User: The target is ribosomal protein eL31 from an uncultured archaeon: MAEDVVLTVPLKKMFYLPQYKRSKKAVRMLKSRLKRKLNVDQIKISKELNELLWSHGDSLKIRRIKVLAKIDKENSVAVLDVPGKKEKTEEKEETKEAKQQ
The starting nanobody, numbered sequentially along its chain, is: EVQLLESGGGLVQPGGSLRLSCAASGRTIDDLAMGWFRQAPGKGREFVATIELYGDSRYYGDSVKGRFTISRDNSKNTAYLQMNSLRAEDTAVYYCAASDFDVSAFYREEYYDYWGQGTQVTVSS

The two are predicted to dock like this:
Amino acid sequence: MAEDVVLTVPLKKMFYLPQYKRSKKAVRMLKSRLKRKLNVDQIKISKELNELLWSHGDSLKIRRIKVLAKIDKENSVAVLDVPGKKEKTEEKEETKEAKQQ
Amino acid sequence: EVQLLESGGGLVQPGGSLRLSCAASGRTIDDLAMGWFRQAPGKGREFVATIELYGDSRYYGDSVKGRFTISRDNSKNTAYLQMNSLRAEDTAVYYCAASDFDVSAFYREEYYDYWGQGTQVTVSS
């Protein structure tokens, strides 16, 4: 796996929709926006993140969501997962410091 | 589409101060992460500072910590970079940037979606 990055995605625009459409549209928006932002051909959503997005049925209740994107550039795919389940892991435990990378 | 326009650059003596402004149009900045990068002559673009969505957190490059402060004024739709204790090595073109998302790799320019044209800052005696 080439890179893991955490993103916070605002979901405020979903609240312009009727409640019963919000979760489906949020999933679609995540896939389409993150495909472009991460420059991958395919986005997969983990079971845990999917359960979070659908935790109130069709009715989305969250206005922003943190996702852990596990990017595999070789296969042009990113898997979106809930943060905090990631391995103790890849990033230094340092705060978000500026570094050239 | 978001358009970003920097201002406030200029010539300043070492030890001096400048405040850069980044006026946004096309969209309100309250749901944007805003950042500053700089490029000295003959060098790549270097991360300077970022402020997260809604102003939650601020982060700085190591070379500017303690001297520069990023802020935002949502009522003016403008982000700012206050630069104090300026040094010759701060001479660069300063770019405002914005991202639709907060990203843990906020220091990497590839995660910013919108960019201004740049404003020149020159620190010289």
How does it sit?

Advisor: All structures and outcomes here are computed, with no experiment behind them. The binder's CDR3 runs along a target strand, D102 and S104 pairing backbones with target T8 and V6. Binder F101 nestles among target L7, V9, P10, R33, L34 and K37. Around it, binder D30, D56, D100, D113 and R108 form salt bridges with target K12, R64, R33, K37 and E3, respectively.

User: What is your best estimate for F106D?

Advisor: Much weaker predicted binding. The CDR3 phenylalanine rests against target E97, while the aspartate candidate has no reliable pose. Swapping a ring for an acid beside a glutamate may be the cost.

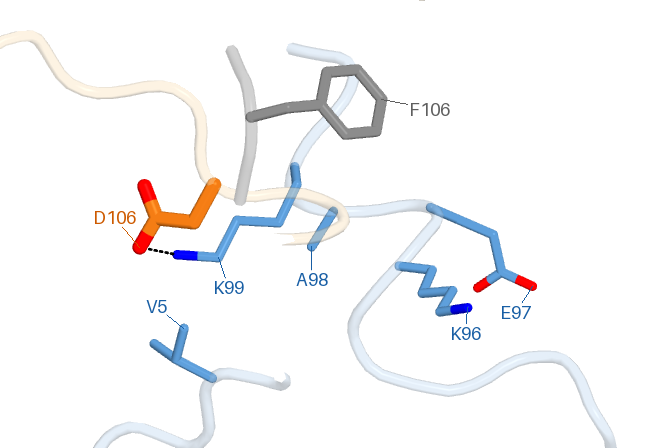
F106D near target E97, with the old side chain gray, the new orange and target residues blue. Throughout, dashed lines are the polar contacts of just the one model drawn; the text goes by what most predictions agree on, which may be fewer bonds.

User: Is V103M bad news?

Advisor: Yes, predicted binding suffers. This CDR3 valine touches target L7, and methionine yields no dependable pose, perhaps because the space suits a short side chain.

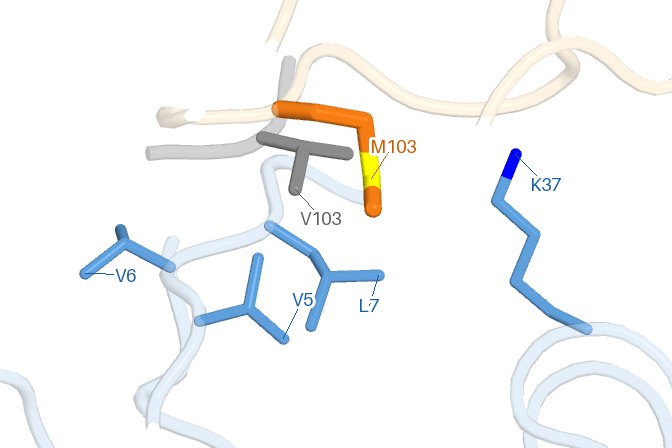
V103M beside target V5, V6 and L7.

User: My colleague thinks R108S binds more poorly. True?

Advisor: No, predicted binding is comparable. CDR3 loses its salt bridge to target E3 and the pose shifts, with binder Y54 reaching target T8. That bridge seems dispensable, but the starting sequence remains the working design.

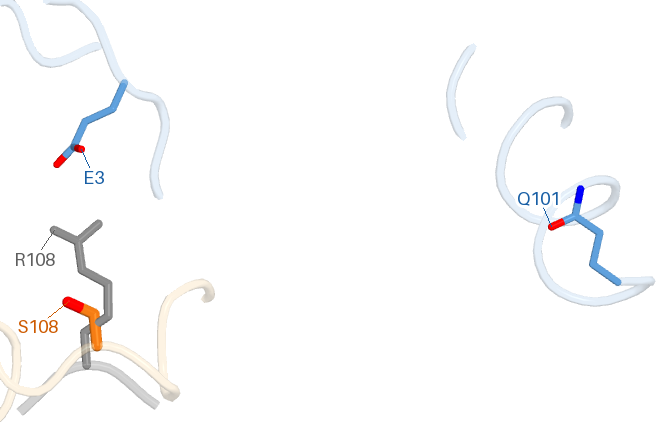
R108S near target E3.

User: What does Y54E+S104Q do to the complex?

Advisor: It greatly weakens it in the prediction. Y54, in CDR2, lies against target R64, and S104 hydrogen-bonds to target V6. No credible pose remains, and either mutation could be responsible.

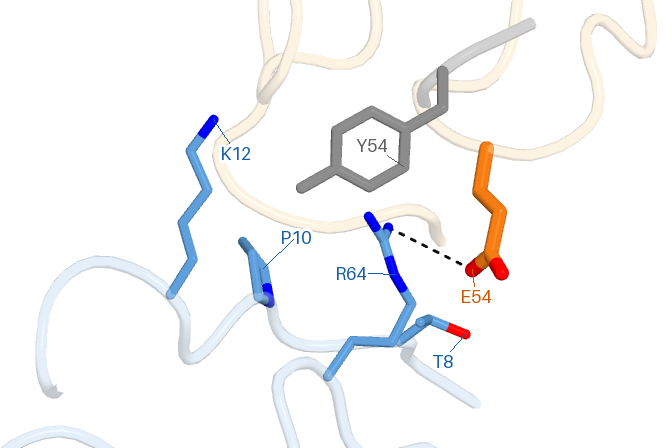
Y54E near target T8, P10 and R64.

User: Is binding impaired by Y54R?

Advisor: No, it is predicted to hold, though the mutation is not kept. Arginine puts like charge near target R64. The pose shifts and binder D31 replaces D30 in bridging target K12, which may help compensate.

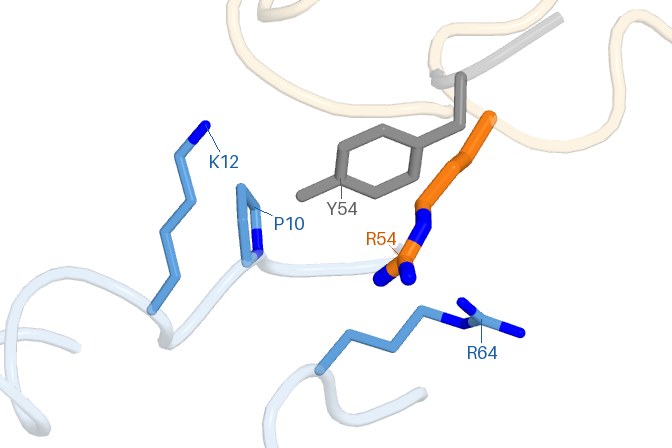
Y54R near target P10, K12 and R64.

User: How would you estimate F101Q?

Advisor: Far weaker, by this estimate, with no trustworthy pose. Polar glutamine probably cannot replace the ring among the target's greasy L7, V9 and L34.

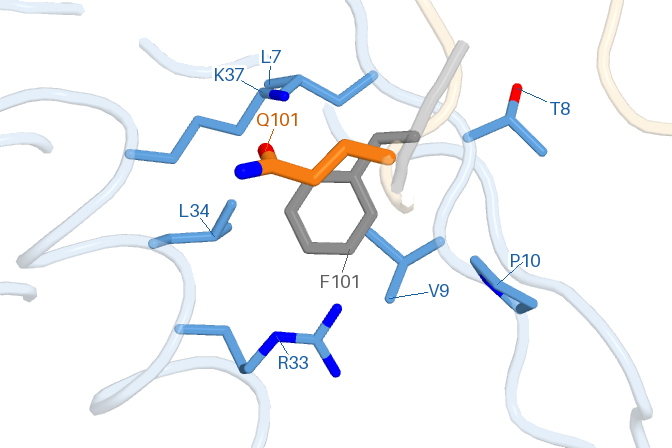
F101Q, laid onto the earlier pose, amid target L7, V9 and L34.

User: Is S57N+S104N bad news?

Advisor: No, predicted binding rises, and this becomes the working design. N104 keeps the hydrogen bonds to target V6 and also touches V5, while CDR2 position 57 makes no lasting contact before or after. Binder Y54 and Y111 gain target T8 and V5, though the D30 and D56 bridges go. N104 looks the likelier contributor, but neither mutation is tested alone.

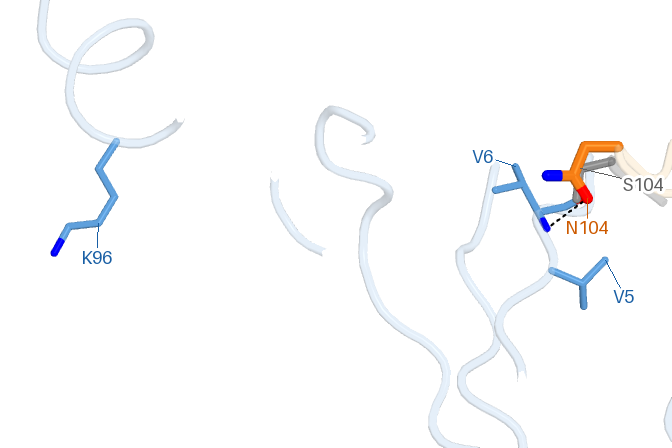
S104N beside target V5 and V6.

User: My colleague expects V103Y+N104M to bind more poorly. Does it?

Advisor: Yes, far more poorly in the prediction. The old residues contact target L7, V5 and V6, whereas this candidate finds no convincing pose. Both replacements are larger and may crowd the strand.

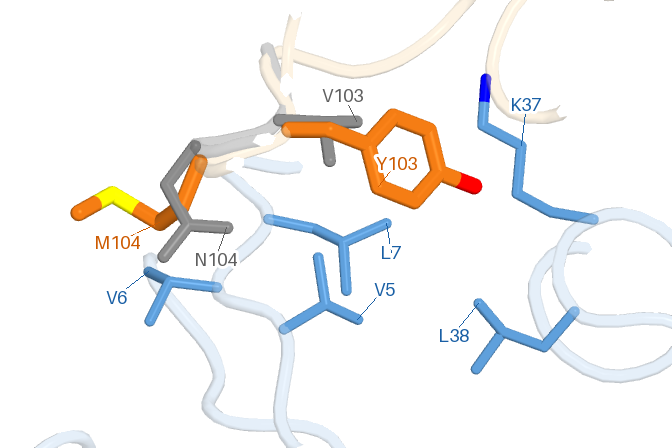
V103Y+N104M, laid onto the earlier pose, along target V5, V6 and L7.

User: What does F101I do?

Advisor: It strengthens the modelled complex and is carried forward. Isoleucine keeps target L7, V9, R33 and K37 but gives up P10 and L34 as the pose shifts. A nonaromatic hydrophobic side chain may fit better, although the contacts alone do not explain the gain.

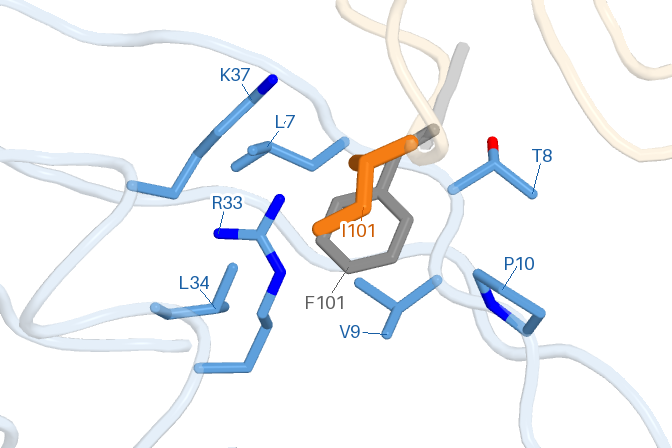
F101I amid target L7, V9 and K37, with the old binder laid onto the new pose.

User: Does R58Q+F106Y impair binding?

Advisor: Yes, as predicted here. R58, in CDR2, only grazes target Q100, F106 by now has no stable contact, and neither replacement gains one. The shifted pose loses binder Y111's hydrogen bond to target E3 but gains contacts elsewhere, leaving the cause unclear.

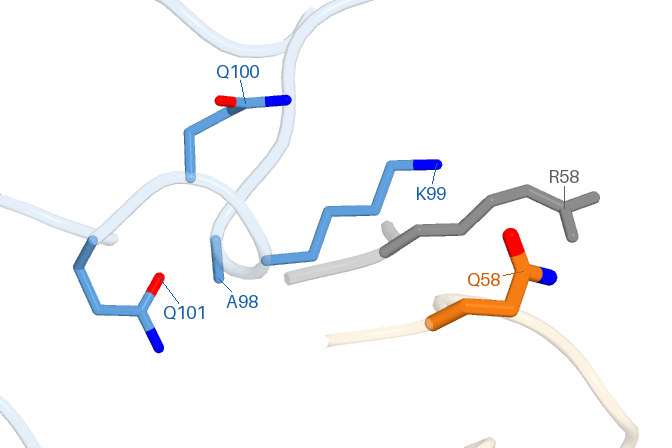
R58Q near target Q100.

User: What is your estimate for D56S+Y107Q?

Advisor: Predicted binding is about the same, so the working design stands. These CDR2 and CDR3 positions make no persistent target contact before or after, which may explain the tolerance.

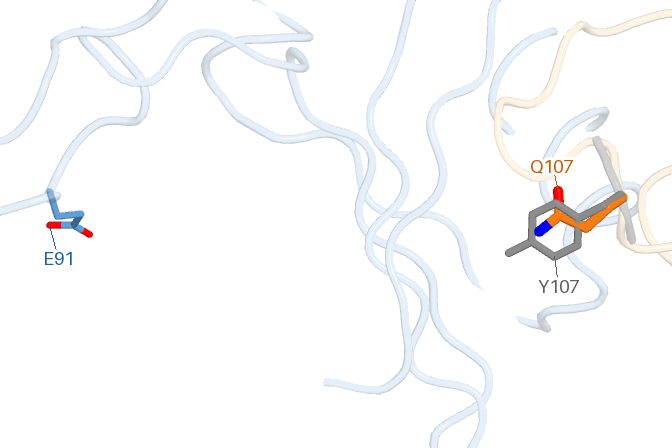
Y107Q near target E91.

User: Is Y59Q+Y111H bad news?

Advisor: Yes, predicted binding falls sharply, with no reliable pose. Y59, in CDR2, merely brushes target T95, whereas Y111, in CDR3, engages target E3, V5 and K37. That makes Y111H the likelier cause, though it is not isolated.

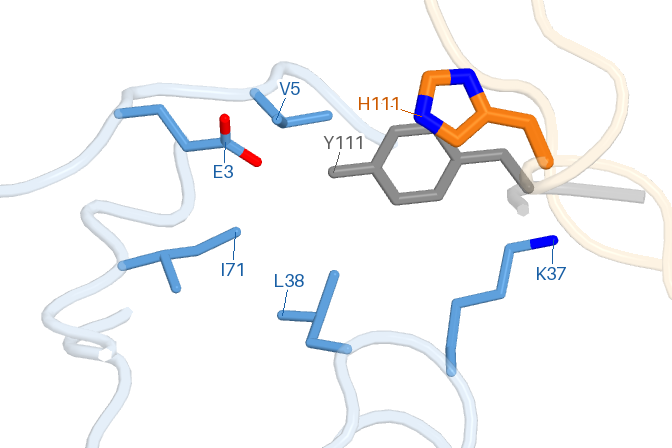
Y111H near target E3, V5 and K37.

User: My colleague suspects Y107N+D113W binds more poorly. Is that so?

Advisor: Yes, much more poorly by this prediction, and no pose is dependable. Y107 has no regular partner, but D113, in CDR3, bridges target R33 and K37. Tryptophan cannot supply that negative charge.

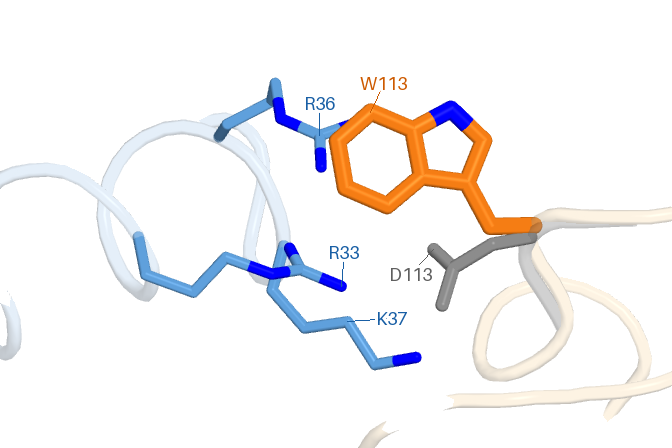
D113W, laid onto the earlier pose, near target R33 and K37.

User: What does D102S do to the complex?

Advisor: It weakens it in the model. The backbone bond to target T8 survives, but the pose shifts, and binder D100 loses its bridge to target R33. The aspartate may help position CDR3 indirectly.

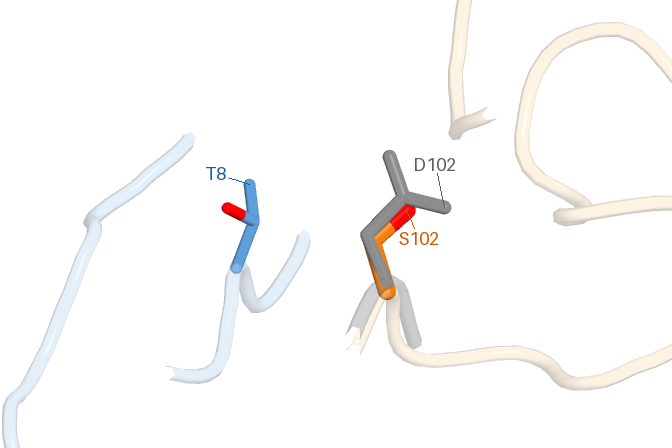
D102S beside target T8.

User: Is binding impaired by R58Y+D113L?

Advisor: Yes, severely, according to the prediction, with no credible pose. R58 hardly reaches the target, while leucine removes the acid facing target R33 and K37. Losing D113 is again the suspect, though again alongside another mutation.

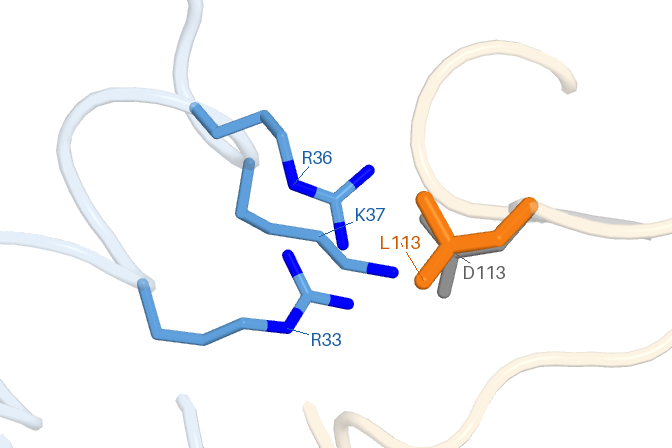
D113L, laid onto the earlier pose, near target R33 and K37.

User: How do you estimate Y54L+D102S?

Advisor: Weaker, by this estimate. L54 keeps target R64 but loses T8, while S102 retains its backbone bond. D102S is unfavorable alone, so leucine need not be to blame.

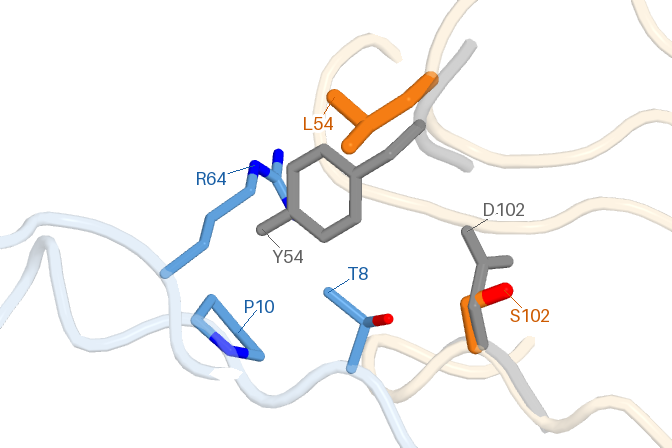
Y54L+D102S near target T8 and R64.

User: Is I101M bad news?

Advisor: No, predicted binding rises, making this the working design. Methionine keeps target L7, V9 and K37 and trades R33 for L34, its flexible chain plausibly reaching further into the hydrophobic patch. As the pose shifts, binder Y54 gains target P10 and binder D100 bridges target K37.

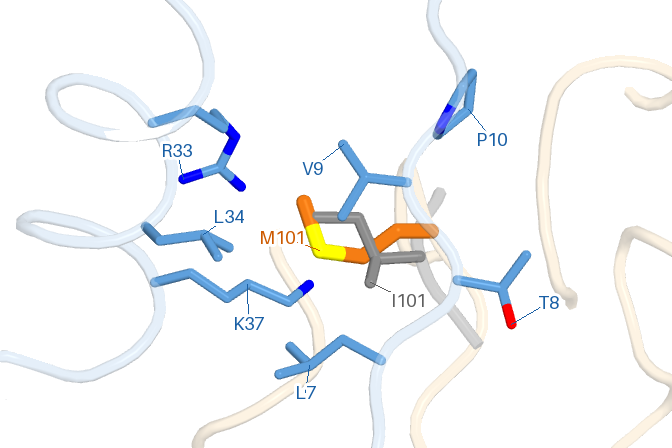
I101M amid target L7, V9, L34 and K37.

User: My colleague thinks Y111F+D113E binds more poorly. Do you agree?

Advisor: Yes, predicted binding is far poorer. F111 keeps the backbone bond to target K37 and touches V5. E113 still bridges target K37 but loses R33, and binder Y54 loses target T8 and P10. Charge alone may not suffice at 113, though the missing hydroxyl at 111 could also matter.

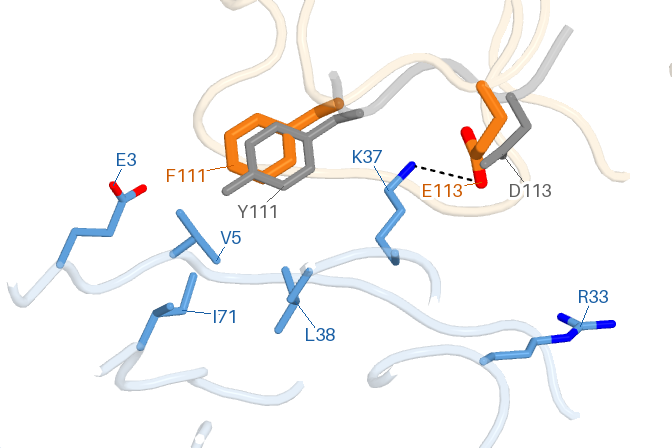
Y111F+D113E near target V5, R33 and K37.

User: What does N104W do?

Advisor: It greatly weakens the modelled complex. Tryptophan keeps the backbone pairing with target V6 and reaches K92, but loses V5 and the additional hydrogen bond to V6. A small polar side chain seems better suited to this strand edge.

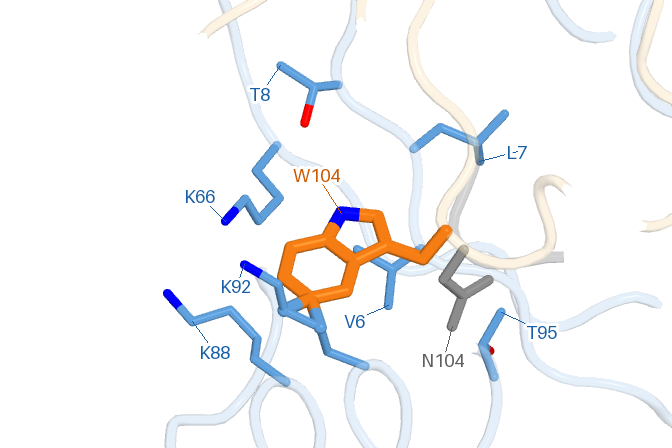
N104W near target V6 and K92.

User: Which design is best overall, and what does this target want?

Advisor: The best carries S57N+F101M+S104N and is predicted to bind far better than the start, with a confident interface: EVQLLESGGGLVQPGGSLRLSCAASGRTIDDLAMGWFRQAPGKGREFVATIELYGDNRYYGDSVKGRFTISRDNSKNTAYLQMNSLRAEDTAVYYCAASDMDVNAFYREEYYDYWGQGTQVTVSS

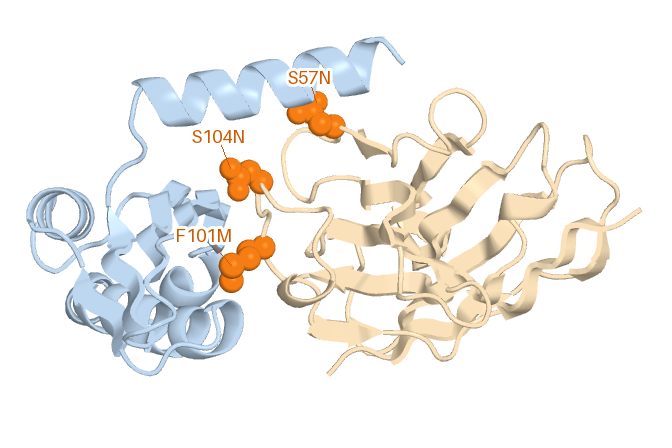
The final complex, target pale blue and binder pale orange, with mutated side chains as orange spheres.

The predictions favor a CDR3 that pairs with target T8 and V6 through binder D102 and N104, with compact V103 against target L7. Binder position 101 needs a hydrophobic side chain for target L7, V9 and L34, with methionine preferred to isoleucine, and isoleucine to phenylalanine. Binder D100 and D113 complement target R33 and K37, and tyrosine is the safest choice at 111, although the evidence for 111 and 113 comes from paired mutations.

Binder positions 56, 107 and 108 look more forgiving, and 54 tolerates arginine. The predictions argue against glutamine at 101, serine at 102, larger side chains at 103, bulk at 104, aspartate at 106 and replacing D113.